Mutating a nanobody against a thioesterase

Target, a thioesterase: MAADERGLVHGGFVFGLADYAAMLAVNDPNVVLGGAETRFLKPVRVGERLEARARIEETDGRKSRVKVEVLRDSEAVMTGTFSCFTLDRHVFDRP

Starting nanobody, numbered sequentially along the chain: QVQLVESGGGLVQAGDSLRVSCAGSGFTFSKYIMGWFRQAPGKEREFVASILSEGFTIYADSVRGRFTISRDNAESMMYLQMNSLKPEDTAVYYCAADSGRLGGGSFNIHFDYWGQGTQVTVSS

Predicted structure:
């Protein structure tokens, strides 16, 4: 887990957790992330337990907008909206 | 050879609780992201819950607050405690393992290994 010398977990790691949760919510092996808007609300220390929750708010064709909350003890430490796309095949298998 | 074996499925009434288990072998269990998926007849397999090697958890919205995922790395076991069960929870529940790590920048989630499944049936 990426953290500084004071035990502060890097925001990129918290983002990665949220992204993974969003991709799982879409439930498609060919999902890719197109974009995200996020807010980091509270710092996270090494050793703290986080829970991510993801909910699809909207699907328009191959695009899904996924709301994610990352919680510590039921308090949000990060929120975001992830724009995910489902492709018909793996992104590296496209012409 | 990696093996994942689910157990603990059965027939229960709506409102009951049930705990399903997954035993892993043939890999370093503590290094894998573990997950539960389920598939109802005629439907696509869907995500239920996941637990990362660090102990972080992820839940599908439909099970949030009712299901609790946990792992015991020393025993190479993962569990899903299912409370307040509904007929909609009726499905085959699959254990799965993903060798991915957070922060890797992956565009796709790819669970590499799957168990055979255990049937959970919730009658009204």
């Amino acid at each position: 887990m990426a953290a500084d010398e004071r035990g502060l977990v890097h925001g990129g790691f918290v983002f990665g957790l949220a992204d993974y949760a969003a991709m799982l919510a879409v439930n498609d092996p060919n999902v890719v992330l197109g974009g995200a808007e996020t807010r980091f609300l509270k710092p996270v220390r090494v050793g703290e337990r986080l829970e991510a929750r993801a909910r699809i708010e909207e699907t328009d064709g191959r695009k899904s907008r996924v709301k994610v909350e990352v919680l510590r003890d039921s308090e949000a430490v990060m929120t975001g909206t992830f724009s995910c796309f489902t492709l018909d095949r793996h992104v590296f298998d496209r012409p | 050879q990696v093996q994942l074996v689910e157990s603990g499925g059965g027939l229960v009434q709506a409102g009951d609780s049930l705990r399903v288990s997954c035993a892993g072998s043939g890999f370093t269990f503590s290094k894998y992201i573990m997950g539960w998926f389920r598939q109802a007849p005629g439907k696509e397999r869907e995500f239920v819950a996941s637990i990362l090697s660090e102990g972080f958890t992820i839940y599908a919205d439909s099970v949030r607050g009712r299901f609790t995922i946990s792992r015991d790395n020393a025993e190479s076991m993962m569990y899903l405690q299912m409370n307040s069960l509904k007929p909609e929870d009726t499905a085959v529940y699959y254990c799965a393992a993903d060798s991915g790590r957070l922060g890797g920048g992956s565009f796709n989630i790819h669970f590499d290994y799957w168990g055979q499944g255990t049937q959970v049936t919730v009658s009204s």

All structures and effects described here come from a structure prediction model rather than from measurement, and real binding may differ.

The first step combined I58V and N108I, and predicted affinity was lower than for the starting design. In CDR2, I58 had lain against target L17, Y20, A21, L24 and A52, whereas valine, a carbon shorter, reached only A21 and L24. In CDR3, N108 had hydrogen bonded to target H90, which an isoleucine side chain cannot do. Either loss could have mattered. The start remained the running best.

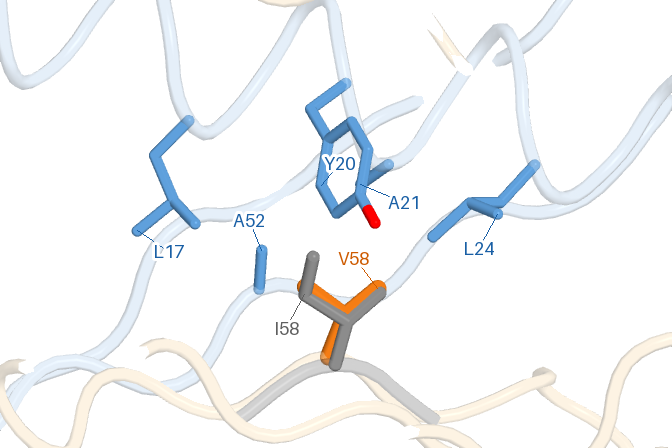
I58V beside target L17, Y20, A21, L24 and A52, with the old side chain gray, the new one orange and the target's residues blue. Only one of the repeated predictions is pictured each time, with dashes for its possible hydrogen bonds; a bond that most other predictions lack is treated as absent in the text.

With F56Y and I58A, predicted affinity was much lower. The model could no longer place the nanobody reliably, so only the old contacts offer clues. F56 had sat among target M1, F13, L17 and L50, greasy surroundings for an added hydroxyl, and alanine removed most of the side chain at 58. The pair was dropped.

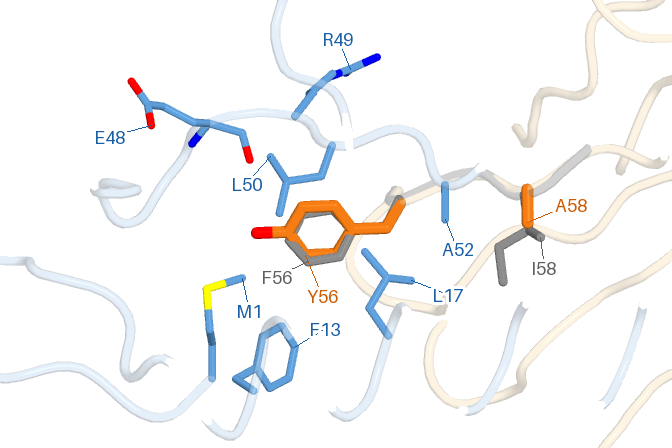
F56Y and I58A, overlaid on the earlier pose, near target M1, F13, L17, L50 and A52.

L52Y with D98G also gave much lower predicted affinity and an uncertain binding mode. Both original residues had touched target Y20: binder L52 lay against it and L17, while D98 hydrogen bonded to it. Tyrosine may have crowded the helix, and glycine offered no side chain for the bond, but their effects could not be separated.

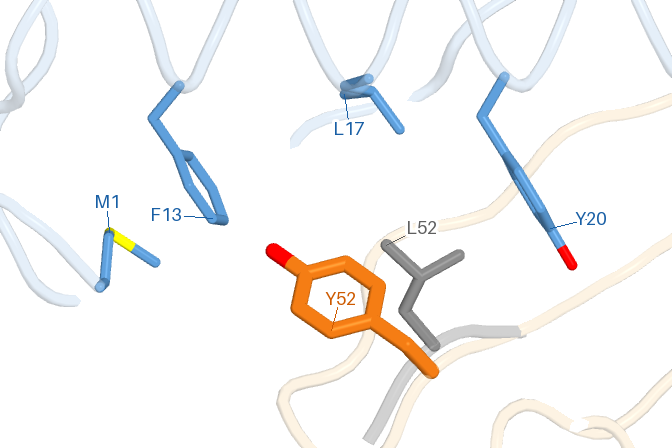
L52Y, overlaid on the earlier pose, near target M1, F13, L17 and Y20.

The next step was N108D alone, for which predicted affinity was far lower. No dependable pose emerged. Aspartate is about the size of the asparagine that had bonded to target H90, but it is charged and cannot donate a hydrogen bond, and either difference may have been responsible. The starting design still stood.

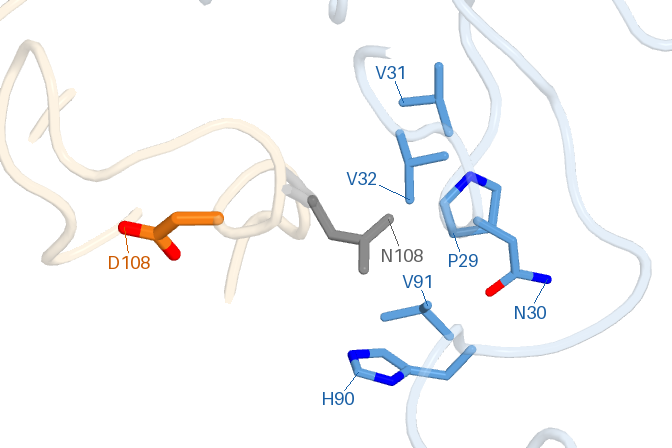
N108D, overlaid on the earlier pose, near target P29, N30, V31 and H90.

I109P, in CDR3, made predicted affinity higher. Proline covered the same target residues as isoleucine, Y20, M23 and L24, and binder L52 actually lost touch with Y20, so the contacts did not explain the gain. Proline's ring restricts the backbone, and it may have steadied the loop while still presenting a nonpolar face. This became the running best.

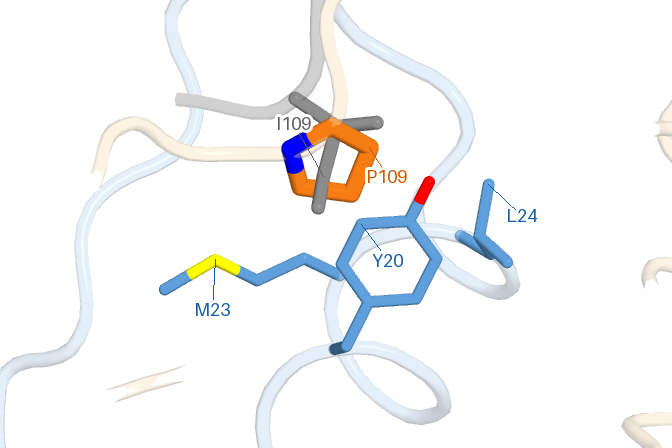
I109P beside target Y20, M23 and L24.

On that background, I58Y left predicted affinity much lower. The complex could not be modelled with confidence. Isoleucine had fitted between the target helix bearing L17, Y20, A21 and L24 and the strand bearing A52, a space probably too tight for a phenol ring. I58 stayed.

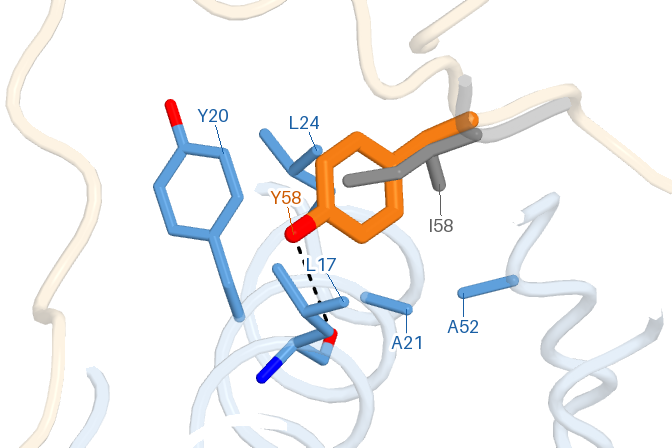
I58Y with target L17, Y20, A21, L24 and A52.

Y59F left predicted affinity essentially unchanged. Phenylalanine rested against target E51 as tyrosine had, and the backbone hydrogen bond to the backbone of target A52 persisted. The hydroxyl therefore seemed to contribute little, and the running best kept its tyrosine.

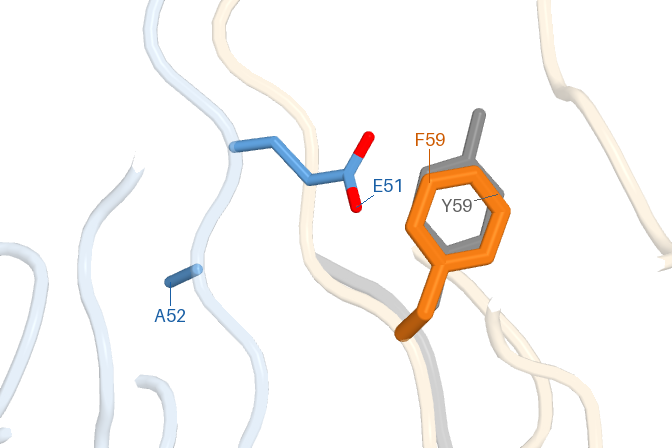
Y59F beside target E51 and A52.

Predicted affinity was much lower with P109T. Threonine still touched target Y20, M23 and L24, but binder D98 lost its hydrogen bond to Y20, and binder L52 shifted from target L17 to Y20. A hydroxyl may be unwelcome on this nonpolar patch, and without proline the loop may have settled differently. Proline was retained.

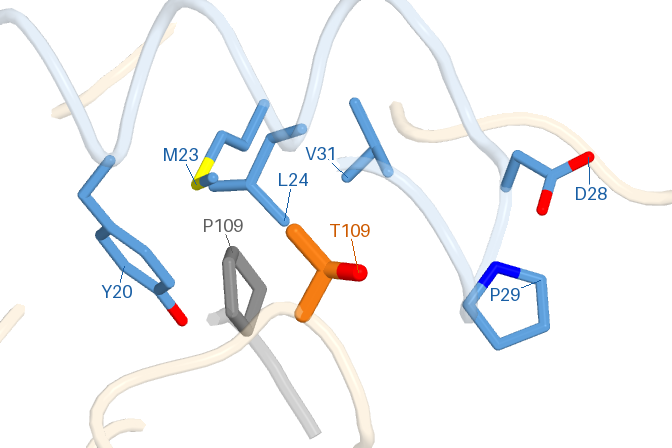
P109T near target Y20, M23, L24 and V31.

T57R and I58T came next, and together they gave far lower predicted affinity. The backbone of T57 had paired with target L50 and A52. Arginine kept only the A52 pairing and brought a positive charge close to target R49. Threonine at 58 touched A21 and A52 but gave up L17, Y20 and L24. Repulsion and lost hydrophobic burial were both plausible causes, and neither mutation was kept.

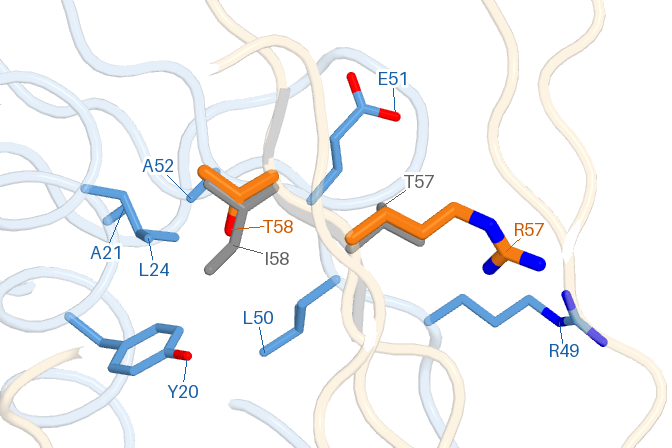
I58T and T57R with target Y20, A21, L24, R49, L50 and A52.

For F56I with N108T, predicted affinity was higher. In the running best, F56 had touched target F13, L17 and L50, and isoleucine held these while also reaching M1. N108, by then lying against target M23 and V31 and bonded to the V31 backbone, became a threonine touching only M23. Binder L52 lost target L17 and binder L102 lost G16, but the backbones of binder Y59 and D61 both gained hydrogen bonds to target A54. That longer pairing along the strand may explain the gain, though neither mutation could be credited alone. Both joined I109P in the new running best.

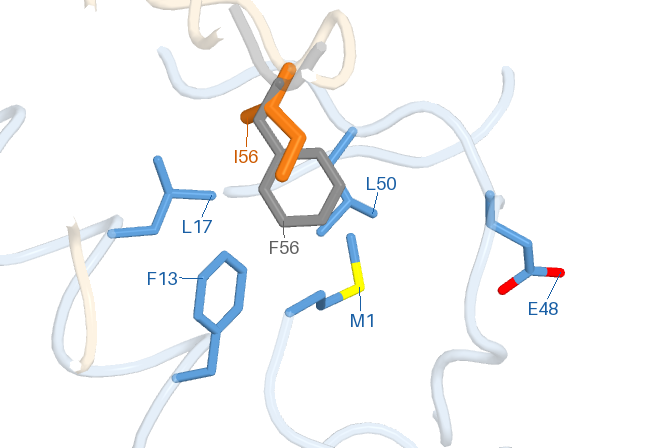
F56I among target M1, F13, L17 and L50.

The step combining D98I and F107Y produced much lower predicted affinity. Isoleucine could not replace the hydrogen bond from D98 to target Y20. F107 had lain on target G16, where the lack of a side chain lets a ring approach the helix, but tyrosine only grazed G16, Y20 and M23. Binder I33, T108 and F111 also lost their contacts, suggesting a wider disturbance. Both mutations were discarded.

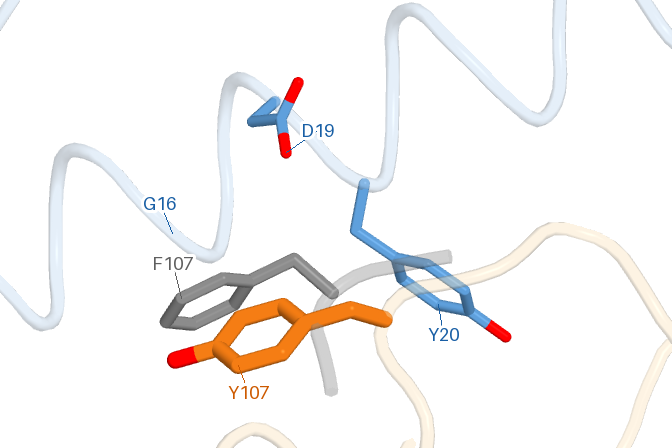
F107Y near target G16, D19 and Y20.

I56L resulted in lower predicted affinity. Leucine met the same target residues, M1, F13, L17 and L50, and binder L52 even regained L17, so the contacts gave no clear reason. Isoleucine branches closer to the backbone, which might better suit the extended stretch that pairs with the target strand. I56 remained.

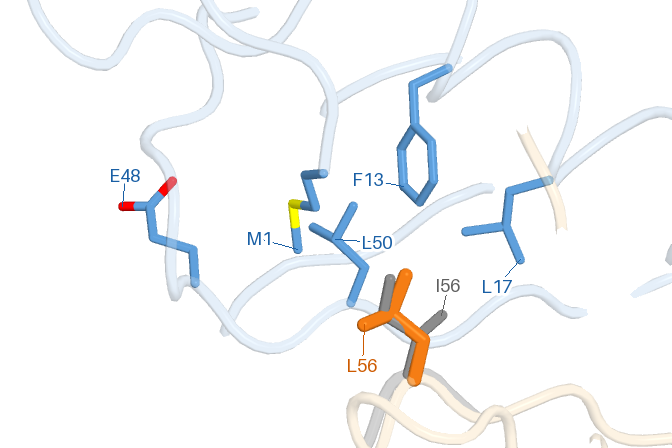
I56L among target M1, F13, L17 and L50.

Predicted affinity was also lower after Y59A. Alanine kept the backbone bond to target A52 but no longer touched E51, and both it and binder D61 lost their bonds to target A54. Since phenylalanine had been tolerated, the ring probably helped hold this end of the strand pairing in place. The running best was unchanged.

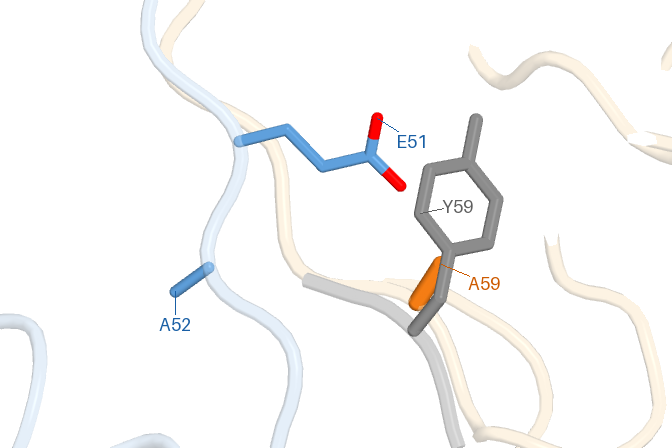
Y59A beside target E51 and A52.

I33G with P109L gave far lower predicted affinity. Glycine removed the contact that CDR1 had made with target Y20. Leucine at 109 still covered Y20, M23 and L24, but binder T108 came away from M23, I56 from M1, and Y59 from A54. A gap beside Y20, a looser CDR3, or both could have been responsible, and the pair was set aside.

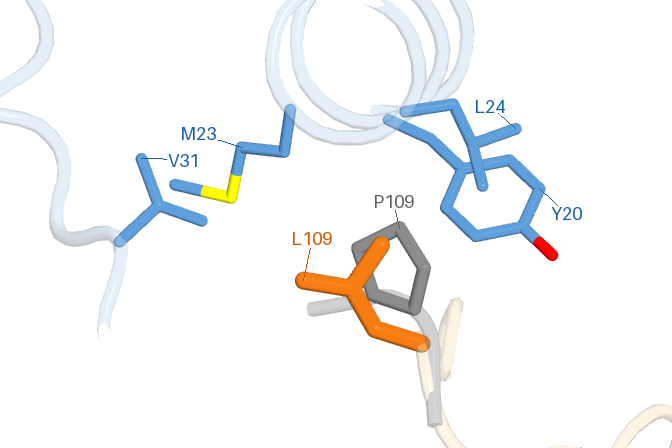
P109L near target Y20, M23, L24 and V31.

When G55P was paired with P109E, predicted affinity was much lower. Binder G55 had only brushed target R49, whereas proline leaned on it and formed a backbone bond with target L50. Glutamate at 109, however, lost target L24 and put a charge against a largely nonpolar surface. The bonds to target A54 disappeared too, as did the contact between binder F107 and target G16. Either mutation might have shifted the fit, and neither was carried forward.

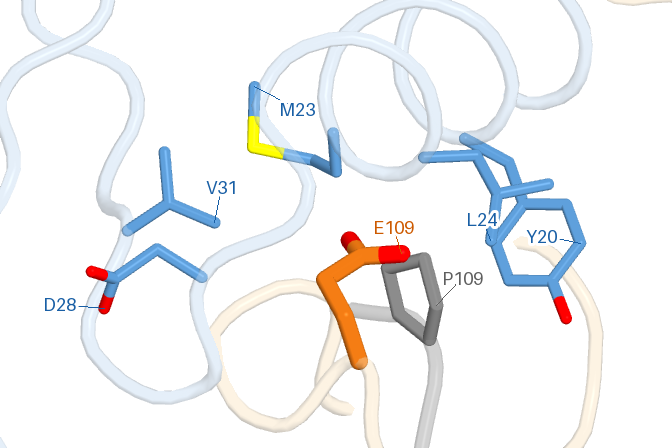
P109E near target Y20, M23, L24, D28 and V31.

Y59F together with P109K left predicted affinity far lower. F59 preserved the contact with target E51 and the backbone bonds to A52 and A54. Lysine abandoned target Y20, M23 and L24 to touch V31 and bond to its backbone, and binder T108 lost M23. Because Y59F had been neutral on an earlier background, the lysine was the likelier cause.

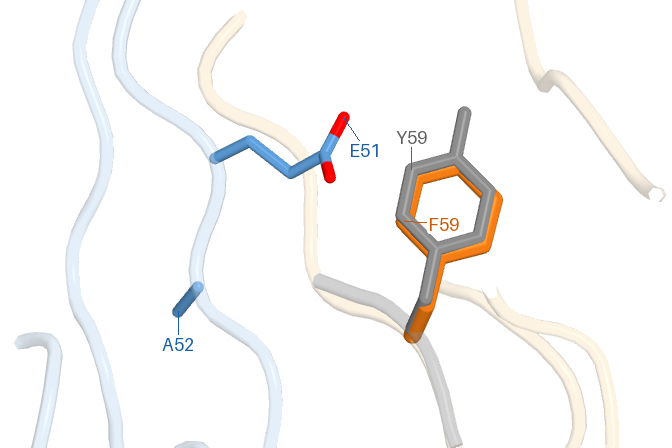
Y59F beside target E51 and A52.

The best design overall carried F56I, N108T and I109P. Its predicted affinity was much higher than that of the start, and its interface was modelled with confidence.

Final sequence: QVQLVESGGGLVQAGDSLRVSCAGSGFTFSKYIMGWFRQAPGKEREFVASILSEGITIYADSVRGRFTISRDNAESMMYLQMNSLKPEDTAVYYCAADSGRLGGGSFTPHFDYWGQGTQVTVSS

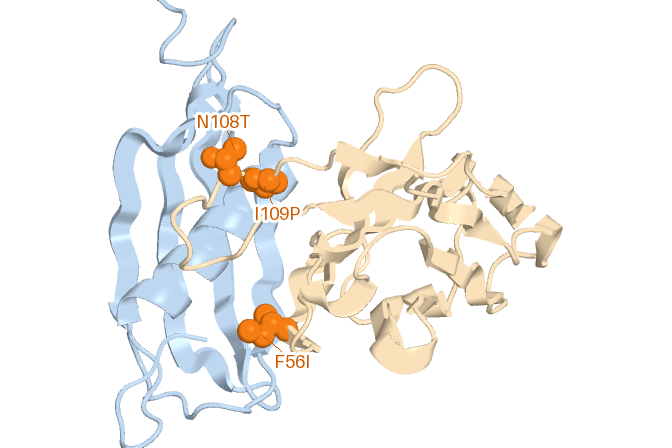
The whole final complex, with the target pale blue, the nanobody pale orange and the side chains that differ from the start as orange spheres.

Against this target, the predictions favor a binder that covers the hydrophobic helix face from F13 to L24 while pairing its backbone with the neighbouring strand. Binder T57, Y59 and D61 supplied that pairing, to target L50, A52 and A54, and an aromatic ring at 59 did better than alanine. Position 58 appeared to need a closely fitting aliphatic side chain: isoleucine beat tyrosine, and every variant with something smaller lost ground, though always alongside another mutation. At 56, isoleucine was preferred to leucine against target M1, F13, L17 and L50.

Along the helix, the predictions favor proline at binder 109, over target Y20, M23 and L24, with a small uncharged residue such as threonine at 108. The best design also kept I33, L102 and the D98 hydrogen bond around target Y20, F107 on G16, and F47 and F111 on L24, although none was tested alone. They argue against extra bulk at 58, aspartate at 108, polar or charged side chains at 109 and, less certainly, a positive charge at 57 beside target R49.